The target is a peptidase A2 domain-containing protein from Paenibacillus, possibly just one domain of it.

Target sequence: MKLNMIYGLPFVDAVFSHRGKEITVSNVLIDTGSATTLLSAEIALELGLEPELTDTIQTMRGVGGKEFVYEKNLDKLTLDSASILEYTIQIGDMDYGIHINAIIGTDFLTNAKIVVDLSELEIYVKVK

Starting nanobody, numbered sequentially rather than by an antibody scheme: EVQLVESGGGLVQAGGSLRLSCVASGIDIEGSIMAWYRQPPGNERDWVATIWSSTTLYADSVKGRFTVSRDNAKNTLYLQMNSLEPEDTATYYCWDFANRIWGQGTLVTVSS

In silico complex, binder last:
Amino acid sequence: MKLNMIYGLPFVDAVFSHRGKEITVSNVLIDTGSATTLLSAEIALELGLEPELTDTIQTMRGVGGKEFVYEKNLDKLTLDSASILEYTIQIGDMDYGIHINAIIGTDFLTNAKIVVDLSELEIYVKVK
Amino acid sequence: EVQLVESGGGLVQAGGSLRLSCVASGIDIEGSIMAWYRQPPGNERDWVATIWSSTTLYADSVKGRFTVSRDNAKNTLYLQMNSLEPEDTATYYCWDFANRIWGQGTLVTVSS
Repeated sequence: MKLNMIYGLPFVDAVFSHRGKEITVSNVLIDTGSATTLLSAEIALELGLEPELTDTIQTMRGVGGKEFVYEKNLDKLTLDSASILEYTIQIGDMDYGIHINAIIGTDFLTNAKIVVDLSELEIYVKVK
Repeated sequence: EVQLVESGGGLVQAGGSLRLSCVASGIDIEGSIMAWYRQPPGNERDWVATIWSSTTLYADSVKGRFTVSRDNAKNTLYLQMNSLEPEDTATYYCWDFANRIWGQGTLVTVSS
């Protein structure tokens, strides 16, 4: 899968599936500096992942300060040829000063065995 | 101690407007995930709107009529309600997701 380099950052498309709905999400940042995978609150609402009173709230710390997110169990997340079922993601407002719809963190990249090749500007699933 | 206090409810005719306030103390609401819920008489609490720093989400039943906002300097969450309908009659509560606390509620009655 080719990387789309925007402002020097690696973006891809990814497919988020929940309750029989499937959305191909653009402007998904590949971020090896994030331990977790995040989806924008606006797109999460379209998938039926609205905030609920019992949702777990997490505080995230980044270079820009504190951020509050809620956690949801997504039915499926697909990146390139890899899919993970019943995947816990975080939902946030994605107010980073650039257009980001989701962040794929090291949690997903390691579990899905994704290789990020910045020399060829692509990602792929590692084959033995 | 953490407290949320709602105000601004009252009796209004259909088509009218109200602005609700939720004043927070003991927490800083800047950057927090906060929401408005409402409880119609004899019913469960329904989600109305949620706000982050810059992102807002609305239930379909209020989209285009209600606007959630916050004033960080006053530590206050607002709900601007326009084009009110009798179905909007409820006790309105603010909610802070991180601390899992409710305010006392403010009653809105919309007459036909």

All structures and effects described here are computed predictions, not measurements, and real binding may differ.

Q: The starting nanobody is the first reference. Its CDR3 residue Ala98 rests on target Phe68, and its Arg100 hydrogen-bonds to the backbone of target Leu53 and Asp55. What do Ala98Gly and Arg100Lys do together?

A: The mutant is predicted to be neutral, and the reference stays. Gly98 has no stable contact, while Lys100 keeps the backbone bonds. Lysine can apparently stand in for arginine as a long hydrogen-bond donor.

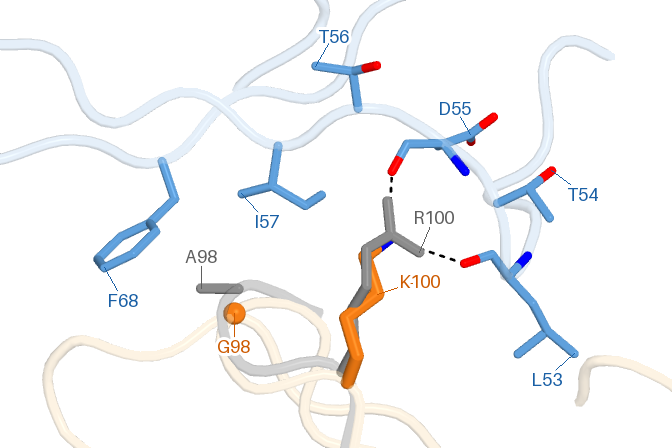
Ala98Gly and Arg100Lys near target Leu53, Asp55 and Phe68, with old side chains gray, new ones orange and target residues blue. Here and below, any dashes link polar atoms that lie close in one sampled model; the text counts only contacts that most of the models share.

Q: Binder Ser53, in CDR2, grazes target Asp93, and binder Arg100 bonds to the target backbone. How does Ser53Leu with Arg100His fare?

A: The predicted effect is strongly negative, and the mutant cannot be placed reliably on the target. Leucine may suit the acidic neighbor poorly, or histidine may be too short to reach the backbone.

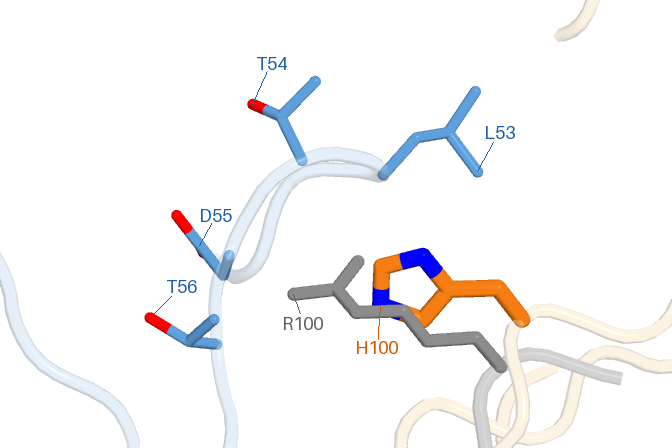
Arg100His beside target Leu53, Thr54, Asp55 and Thr56.

Q: Binder Tyr58, in CDR2, only brushes target Leu45. What follows from Tyr58Pro?

A: This substitution is predicted to be deleterious. Pro58 makes no lasting contact, although binder Ser53 gains a hydrogen bond to target Asp93. Proline lacks a backbone NH and may distort the strand that supports CDR2.

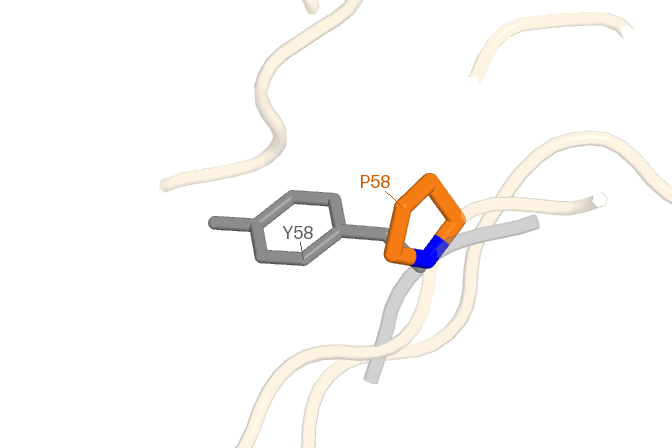
Tyr58Pro, with no target residue close enough to be drawn.

Q: Binder Thr55, in CDR2, lightly touches target Ala41, Glu42 and Asp93, while binder Phe97, in CDR3, lies against target Pro51 and Ile57. What about Thr55Tyr with Phe97Ile?

A: The pair is predicted to be strongly deleterious, with no dependable binding position. A tyrosine ring may not fit where threonine sat, but the substitutions cannot be judged separately.

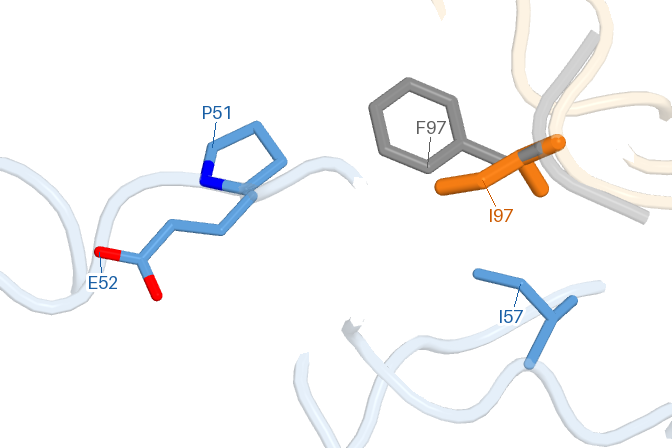
Phe97Ile, laid onto the reference pose, near target Pro51, Glu52 and Ile57.

Q: In CDR3, binder Trp95 rests on target Leu53, and binder Phe97 on target Pro51 and Ile57. What happens with Trp95Met and Phe97Val?

A: The predicted effect is positive, and this mutant becomes the reference. Met95 keeps Leu53, while Val97 keeps only Ile57. Binder Trp52 gains target Gly92, but binder Ile33 leaves target Val69, binder Thr50 leaves target Pro51, and binder Ser54 loses its hydrogen bond to target Asp95. Smaller hydrophobic side chains may let the nanobody settle more comfortably, though neither substitution can take the credit alone.

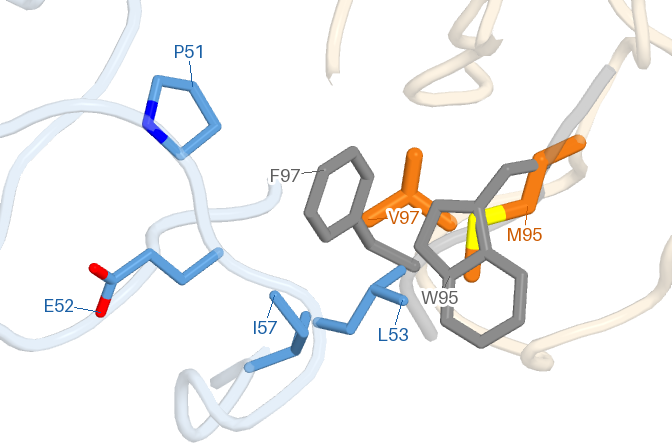
Trp95Met and Phe97Val near target Pro51, Leu53 and Ile57.

Q: Binder Ile33, in CDR1, contacts target Phe68, and binder Val97 contacts target Ile57. What is expected of Ile33Tyr with Val97Ile?

A: A negative effect is predicted, so the reference stands. Both larger residues keep the same partners. Binder Ser54 regains its bond to target Asp95, but binder Ser53 loses a backbone hydrogen bond to target Asp93. The added bulk may nudge CDR2 out of position.

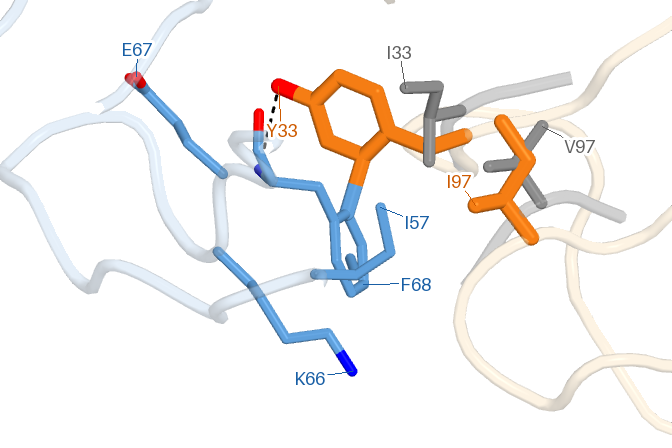
Ile33Tyr and Val97Ile near target Ile57 and Phe68.

Q: In the current reference, binder Thr55 lies against target Glu42 and hydrogen-bonds to target Asp93 through both backbone and side chain. What does Thr55Arg do?

A: It is predicted to be strongly deleterious. Arg55 contacts both acids, forms salt bridges with them and bonds to the backbone of Asp93. Binder Ser54 again bonds to target Asp95, while binder Ser53 loses its backbone bond to Asp93. Matching charges evidently do not suffice, probably because threonine's compact shape and hydrogen bonds seat the loop in a way that arginine cannot.

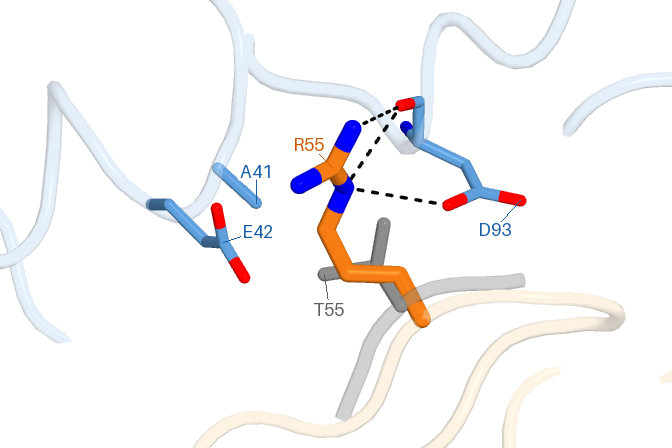
Thr55Arg among target Ala41, Glu42 and Asp93.

Q: The backbone of binder Ser53 bonds to target Asp93, and binder Val97 sits on target Ile57. How do Ser53Tyr and Val97Ile perform?

A: The predicted effect is strongly negative, and the mutant has no trustworthy placement. Ile97 also appeared in a milder loss, which casts suspicion on the bulky Tyr53 without proving it responsible.

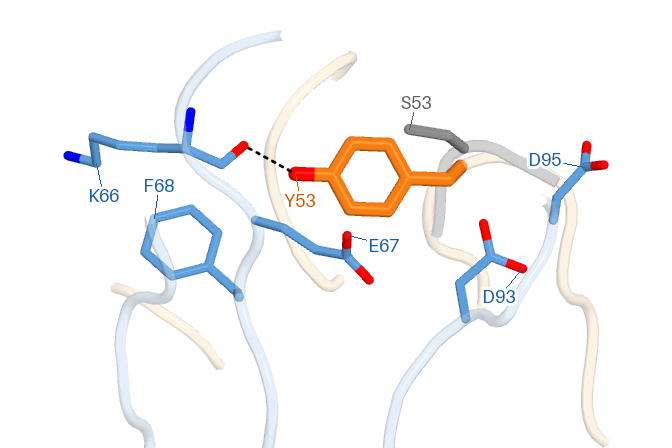
Ser53Tyr near target Phe68, Asp93 and Asp95.

Q: Binder Leu57, in CDR2, nestles among target Ala41, Glu42, Leu45 and Pro51, while binder Arg100 bonds to the backbone of target Leu53 and Asp55. What comes of Leu57Phe with Arg100Gln?

A: Together they are predicted to be strongly deleterious, leaving the binding position uncertain. A rigid ring may overfill leucine's niche along the target helix, and glutamine lacks arginine's reach and charge.

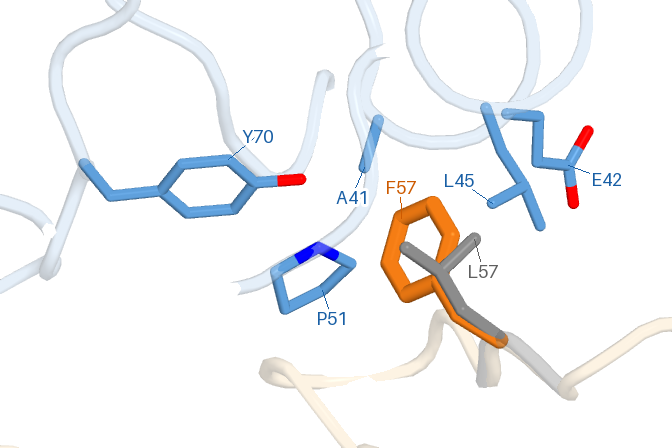
Leu57Phe, laid onto the reference pose, near target Ala41, Glu42, Leu45 and Pro51.

Q: Binder Thr55 engages target Glu42 and Asp93, and binder Arg100 holds the target backbone. What results from Thr55Ser with Arg100Leu?

A: Again the predicted effect is strongly negative, with no reliable complex. Leucine's side chain cannot donate arginine's hydrogen bonds, and serine keeps threonine's hydroxyl but drops its methyl group. Either loss could matter.

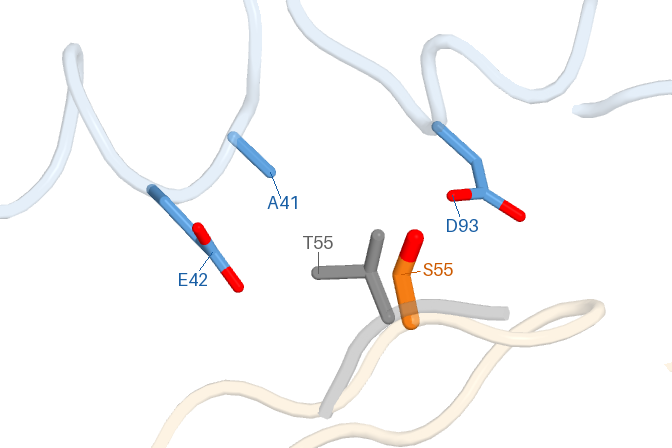
Thr55Ser, laid onto the reference pose, near target Ala41, Glu42 and Asp93.

Q: Binder Ser54, in CDR2, bonds to target Asp93 through backbone and side chain and touches target Asp95, while binder Val97 meets target Ile57. What do Ser54Arg and Val97Gln bring?

A: This mutant is predicted to be deleterious. Arg54 keeps the backbone bond and the Asp95 contact, but trades the side-chain bond to Asp93 for a salt bridge with Asp95. Gln97 still touches Ile57, and binder Trp52 loses target Gly92. The trade may be a poor one, or polar glutamine may suit the hydrophobic Ile57 less well.

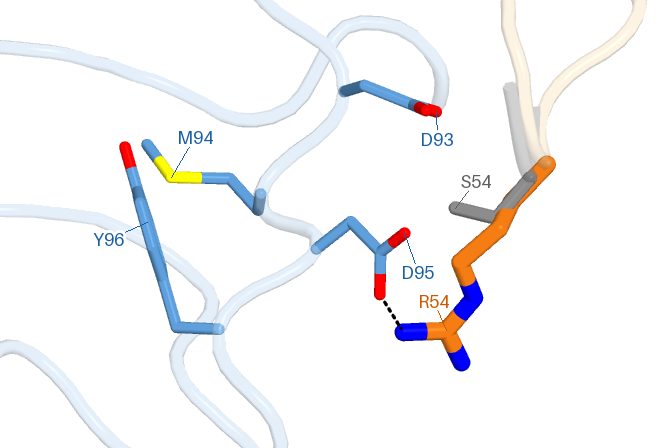
Ser54Arg beside target Asp93, Met94, Asp95 and Tyr96.

Q: Binder Ser32, in CDR1, skims target Phe68, and binder Thr55 bonds to target Asp93. What is the effect of Ser32Gly with Thr55Ile?

A: The predicted effect is negative. The nanobody adopts a different pose, in which Ile55 meets target Leu118 and Gly32 has no persistent partner. Isoleucine is branched like threonine but lacks the hydroxyl, so CDR2 may have lost its anchor at Asp93.

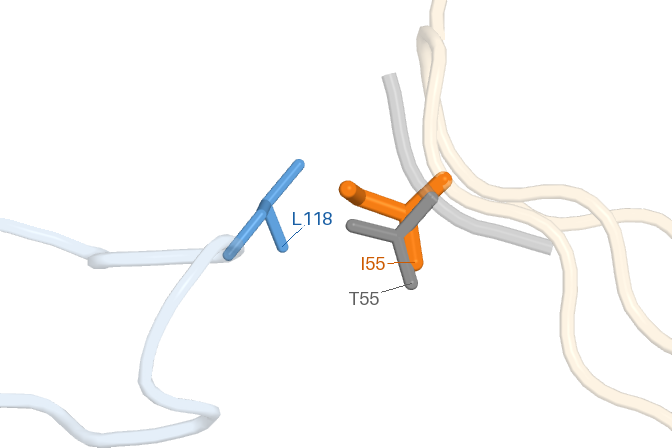
Thr55Ile near target Leu118, with the old binder laid onto the new pose.

Q: Binder Trp52, in CDR2, contacts target Ala41, Tyr70, Gly92 and Asp93 and hydrogen-bonds to the backbone of target Phe68. How does Trp52Leu fare?

A: The substitution is predicted to be beneficial and is carried into a new reference. Leu52 touches only Gly92 and Asp93, and binder Ser54 no longer rests on target Asp95. These reduced contacts do not explain the gain. Perhaps a large ring is cramped here and leucine lets the loop sit more easily.

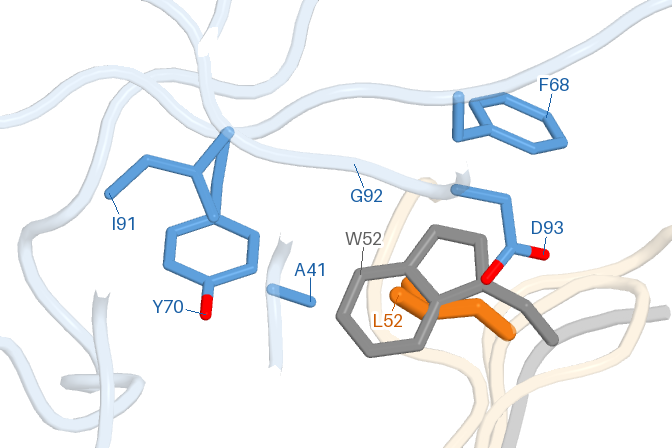
Trp52Leu near target Ala41, Phe68, Tyr70, Gly92 and Asp93.

Q: Binder Leu52 now lies against target Gly92 and Asp93, and binder Val97 against target Ile57. What happens with Leu52Phe and Val97Phe?

A: The pair is predicted to be deleterious, and the reference is kept. Phe52 adds target Ala41 and Tyr70, and Phe97 adds target Pro51 and Glu52. Binder Ile33 regains target Val69, and binder Ser54 bonds to target Asp95. In the binder's framework, however, Tyr37 loses target Leu53, and Trp47 loses target Glu50 and Pro51. The rings may prop the framework away from the target.

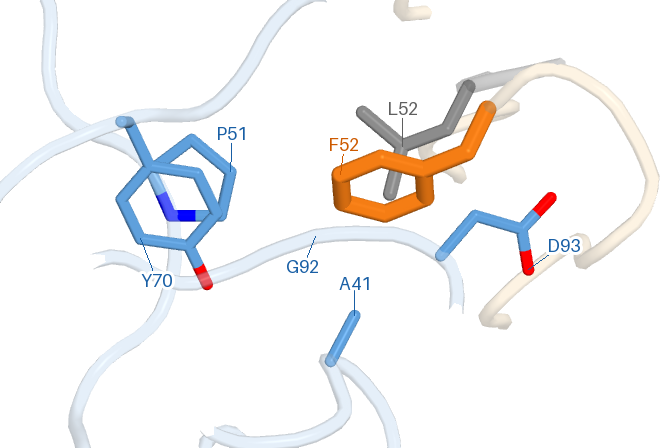
Leu52Phe near target Ala41, Tyr70, Gly92 and Asp93.

Q: Binder Met95 touches target Leu53, and binder Ala98 touches target Phe68. What do Met95Trp and Ala98Val do?

A: A positive effect is predicted, making this mutant the reference. Trp95, the starting residue, and Val98 keep the same partners, and may simply cover them more fully. Their shares cannot be separated, but the result suggests that methionine was not essential to the earlier gain with Phe97Val.

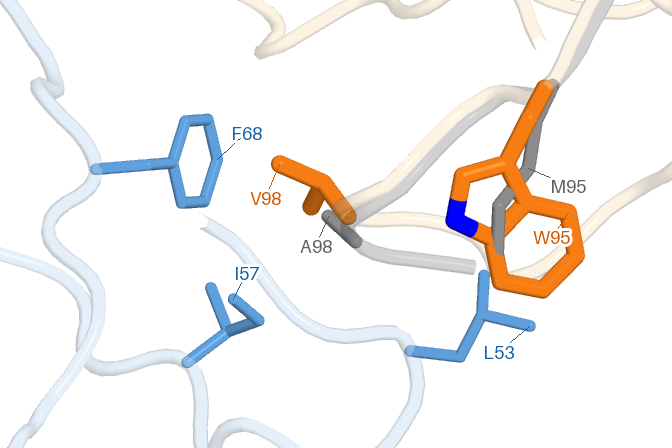
Met95Trp and Ala98Val near target Leu53, Ile57 and Phe68.

Q: Binder Thr55 still engages target Glu42 and Asp93, and binder Val97 target Ile57. How does Thr55Asn with Val97Phe compare?

A: It is predicted to be deleterious. Asn55 touches Asp93 and keeps the backbone bond, but loses the side-chain bond and the Glu42 contact. Phe97 again spreads to target Pro51 and Glu52, and binder Ile33 gains target Val69, while binder Trp47 loses Pro51. The ring may compete with Trp47 for that proline, and asparagine may anchor CDR2 less well.

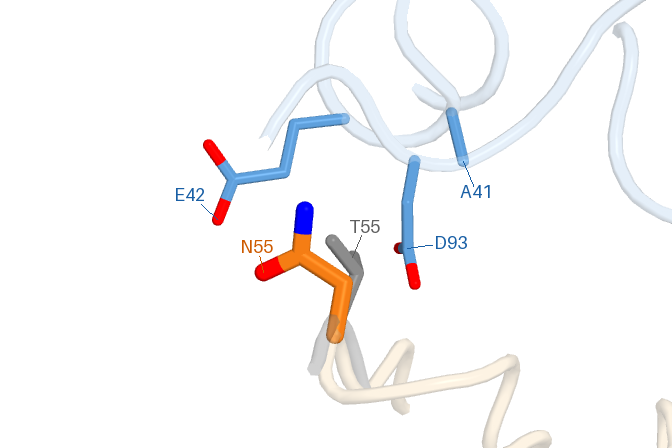
Thr55Asn near target Ala41, Glu42 and Asp93.

Q: Binder Ser53 bonds through its backbone to target Asp93, and binder Leu57 sits among target Ala41, Glu42, Leu45 and Pro51. What follows from Ser53Arg with Leu57Phe?

A: The predicted effect is strongly negative, and no convincing complex emerges. This echoes the other mutants that enlarge either position, suggesting limited room, though neither position is tested alone.

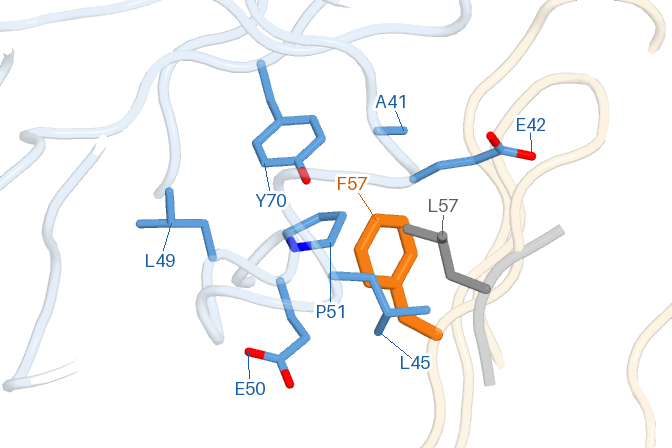
Leu57Phe near target Ala41, Glu42, Leu45 and Pro51.

Q: Binder Ser32 is in marginal contact with target Phe68, and binder Trp95 rests on target Leu53. What about Ser32Phe with Trp95Phe?

A: This mutant is predicted to be neutral and is not carried forward. Phe32 lies against Phe68, Phe95 keeps Leu53, and binder Ile33 gains target Val69. Both sites seem to tolerate phenylalanine, unless a gain at one masks a loss at the other.

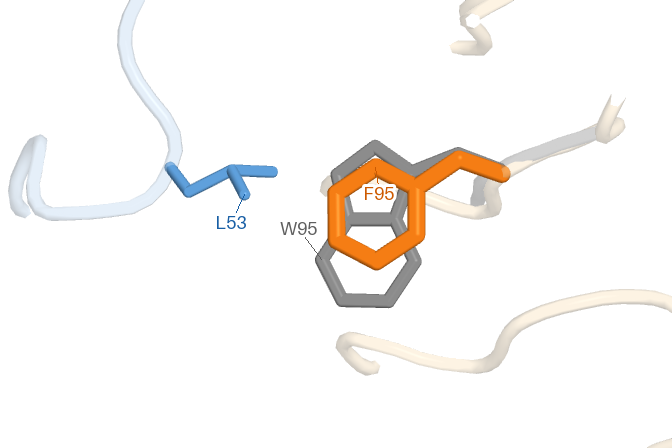
Trp95Phe beside target Leu53.

The best design overall carries Trp52Leu, Phe97Val and Ala98Val, with position 95 back at tryptophan. It is predicted to be far better than the start, and its interface is modelled with confidence.

Final sequence: EVQLVESGGGLVQAGGSLRLSCVASGIDIEGSIMAWYRQPPGNERDWVATILSSTTLYADSVKGRFTVSRDNAKNTLYLQMNSLEPEDTATYYCWDVVNRIWGQGTLVTVSS

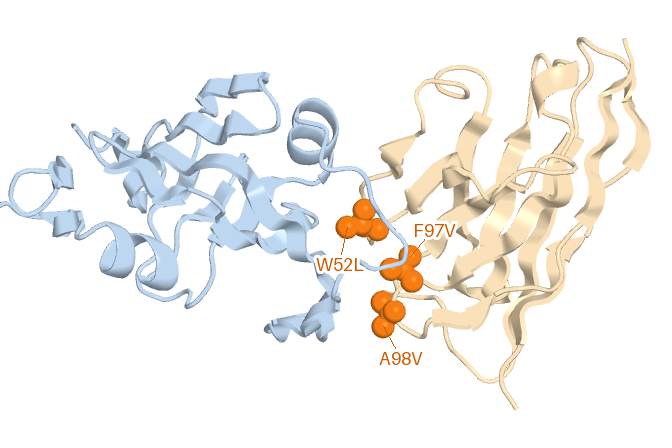
The whole final complex, with the target pale blue, the binder pale orange and side chains that differ from the start as orange spheres.

Against this target, the predictions favor a compact CDR2 in which binder Ser53, Ser54 and Thr55 all hydrogen-bond to target Asp93. On either side, they favor leucine at binder position 52, against target Gly92, and at 57, against the target's Ala41, Glu42, Leu45 and Pro51.

The rest of the predicted interface is largely hydrophobic. Binder Val97 meets target Ile57, and binder Ile33 and Val98 meet target Phe68. Target Leu53 is covered by framework Tyr37 and Trp102 and by a sizeable nonpolar residue at binder position 95, while framework Trp47 lies on target Leu45, Glu50 and Pro51. At binder position 100, a long, positively charged donor, arginine or lysine, is favored for the backbone of target Leu53 and Asp55.

The predictions disfavor tryptophan at binder position 52, proline at 58 and arginine at 55, despite its salt bridges. On the less direct evidence of paired substitutions, they also disfavor other replacements of Thr55, bulky residues at 53, phenylalanine at 52, 57 or 97, and shorter side chains at 100. Throughout, side chains that fit around the existing anchors fare better in the predictions than those that merely touch more of the target.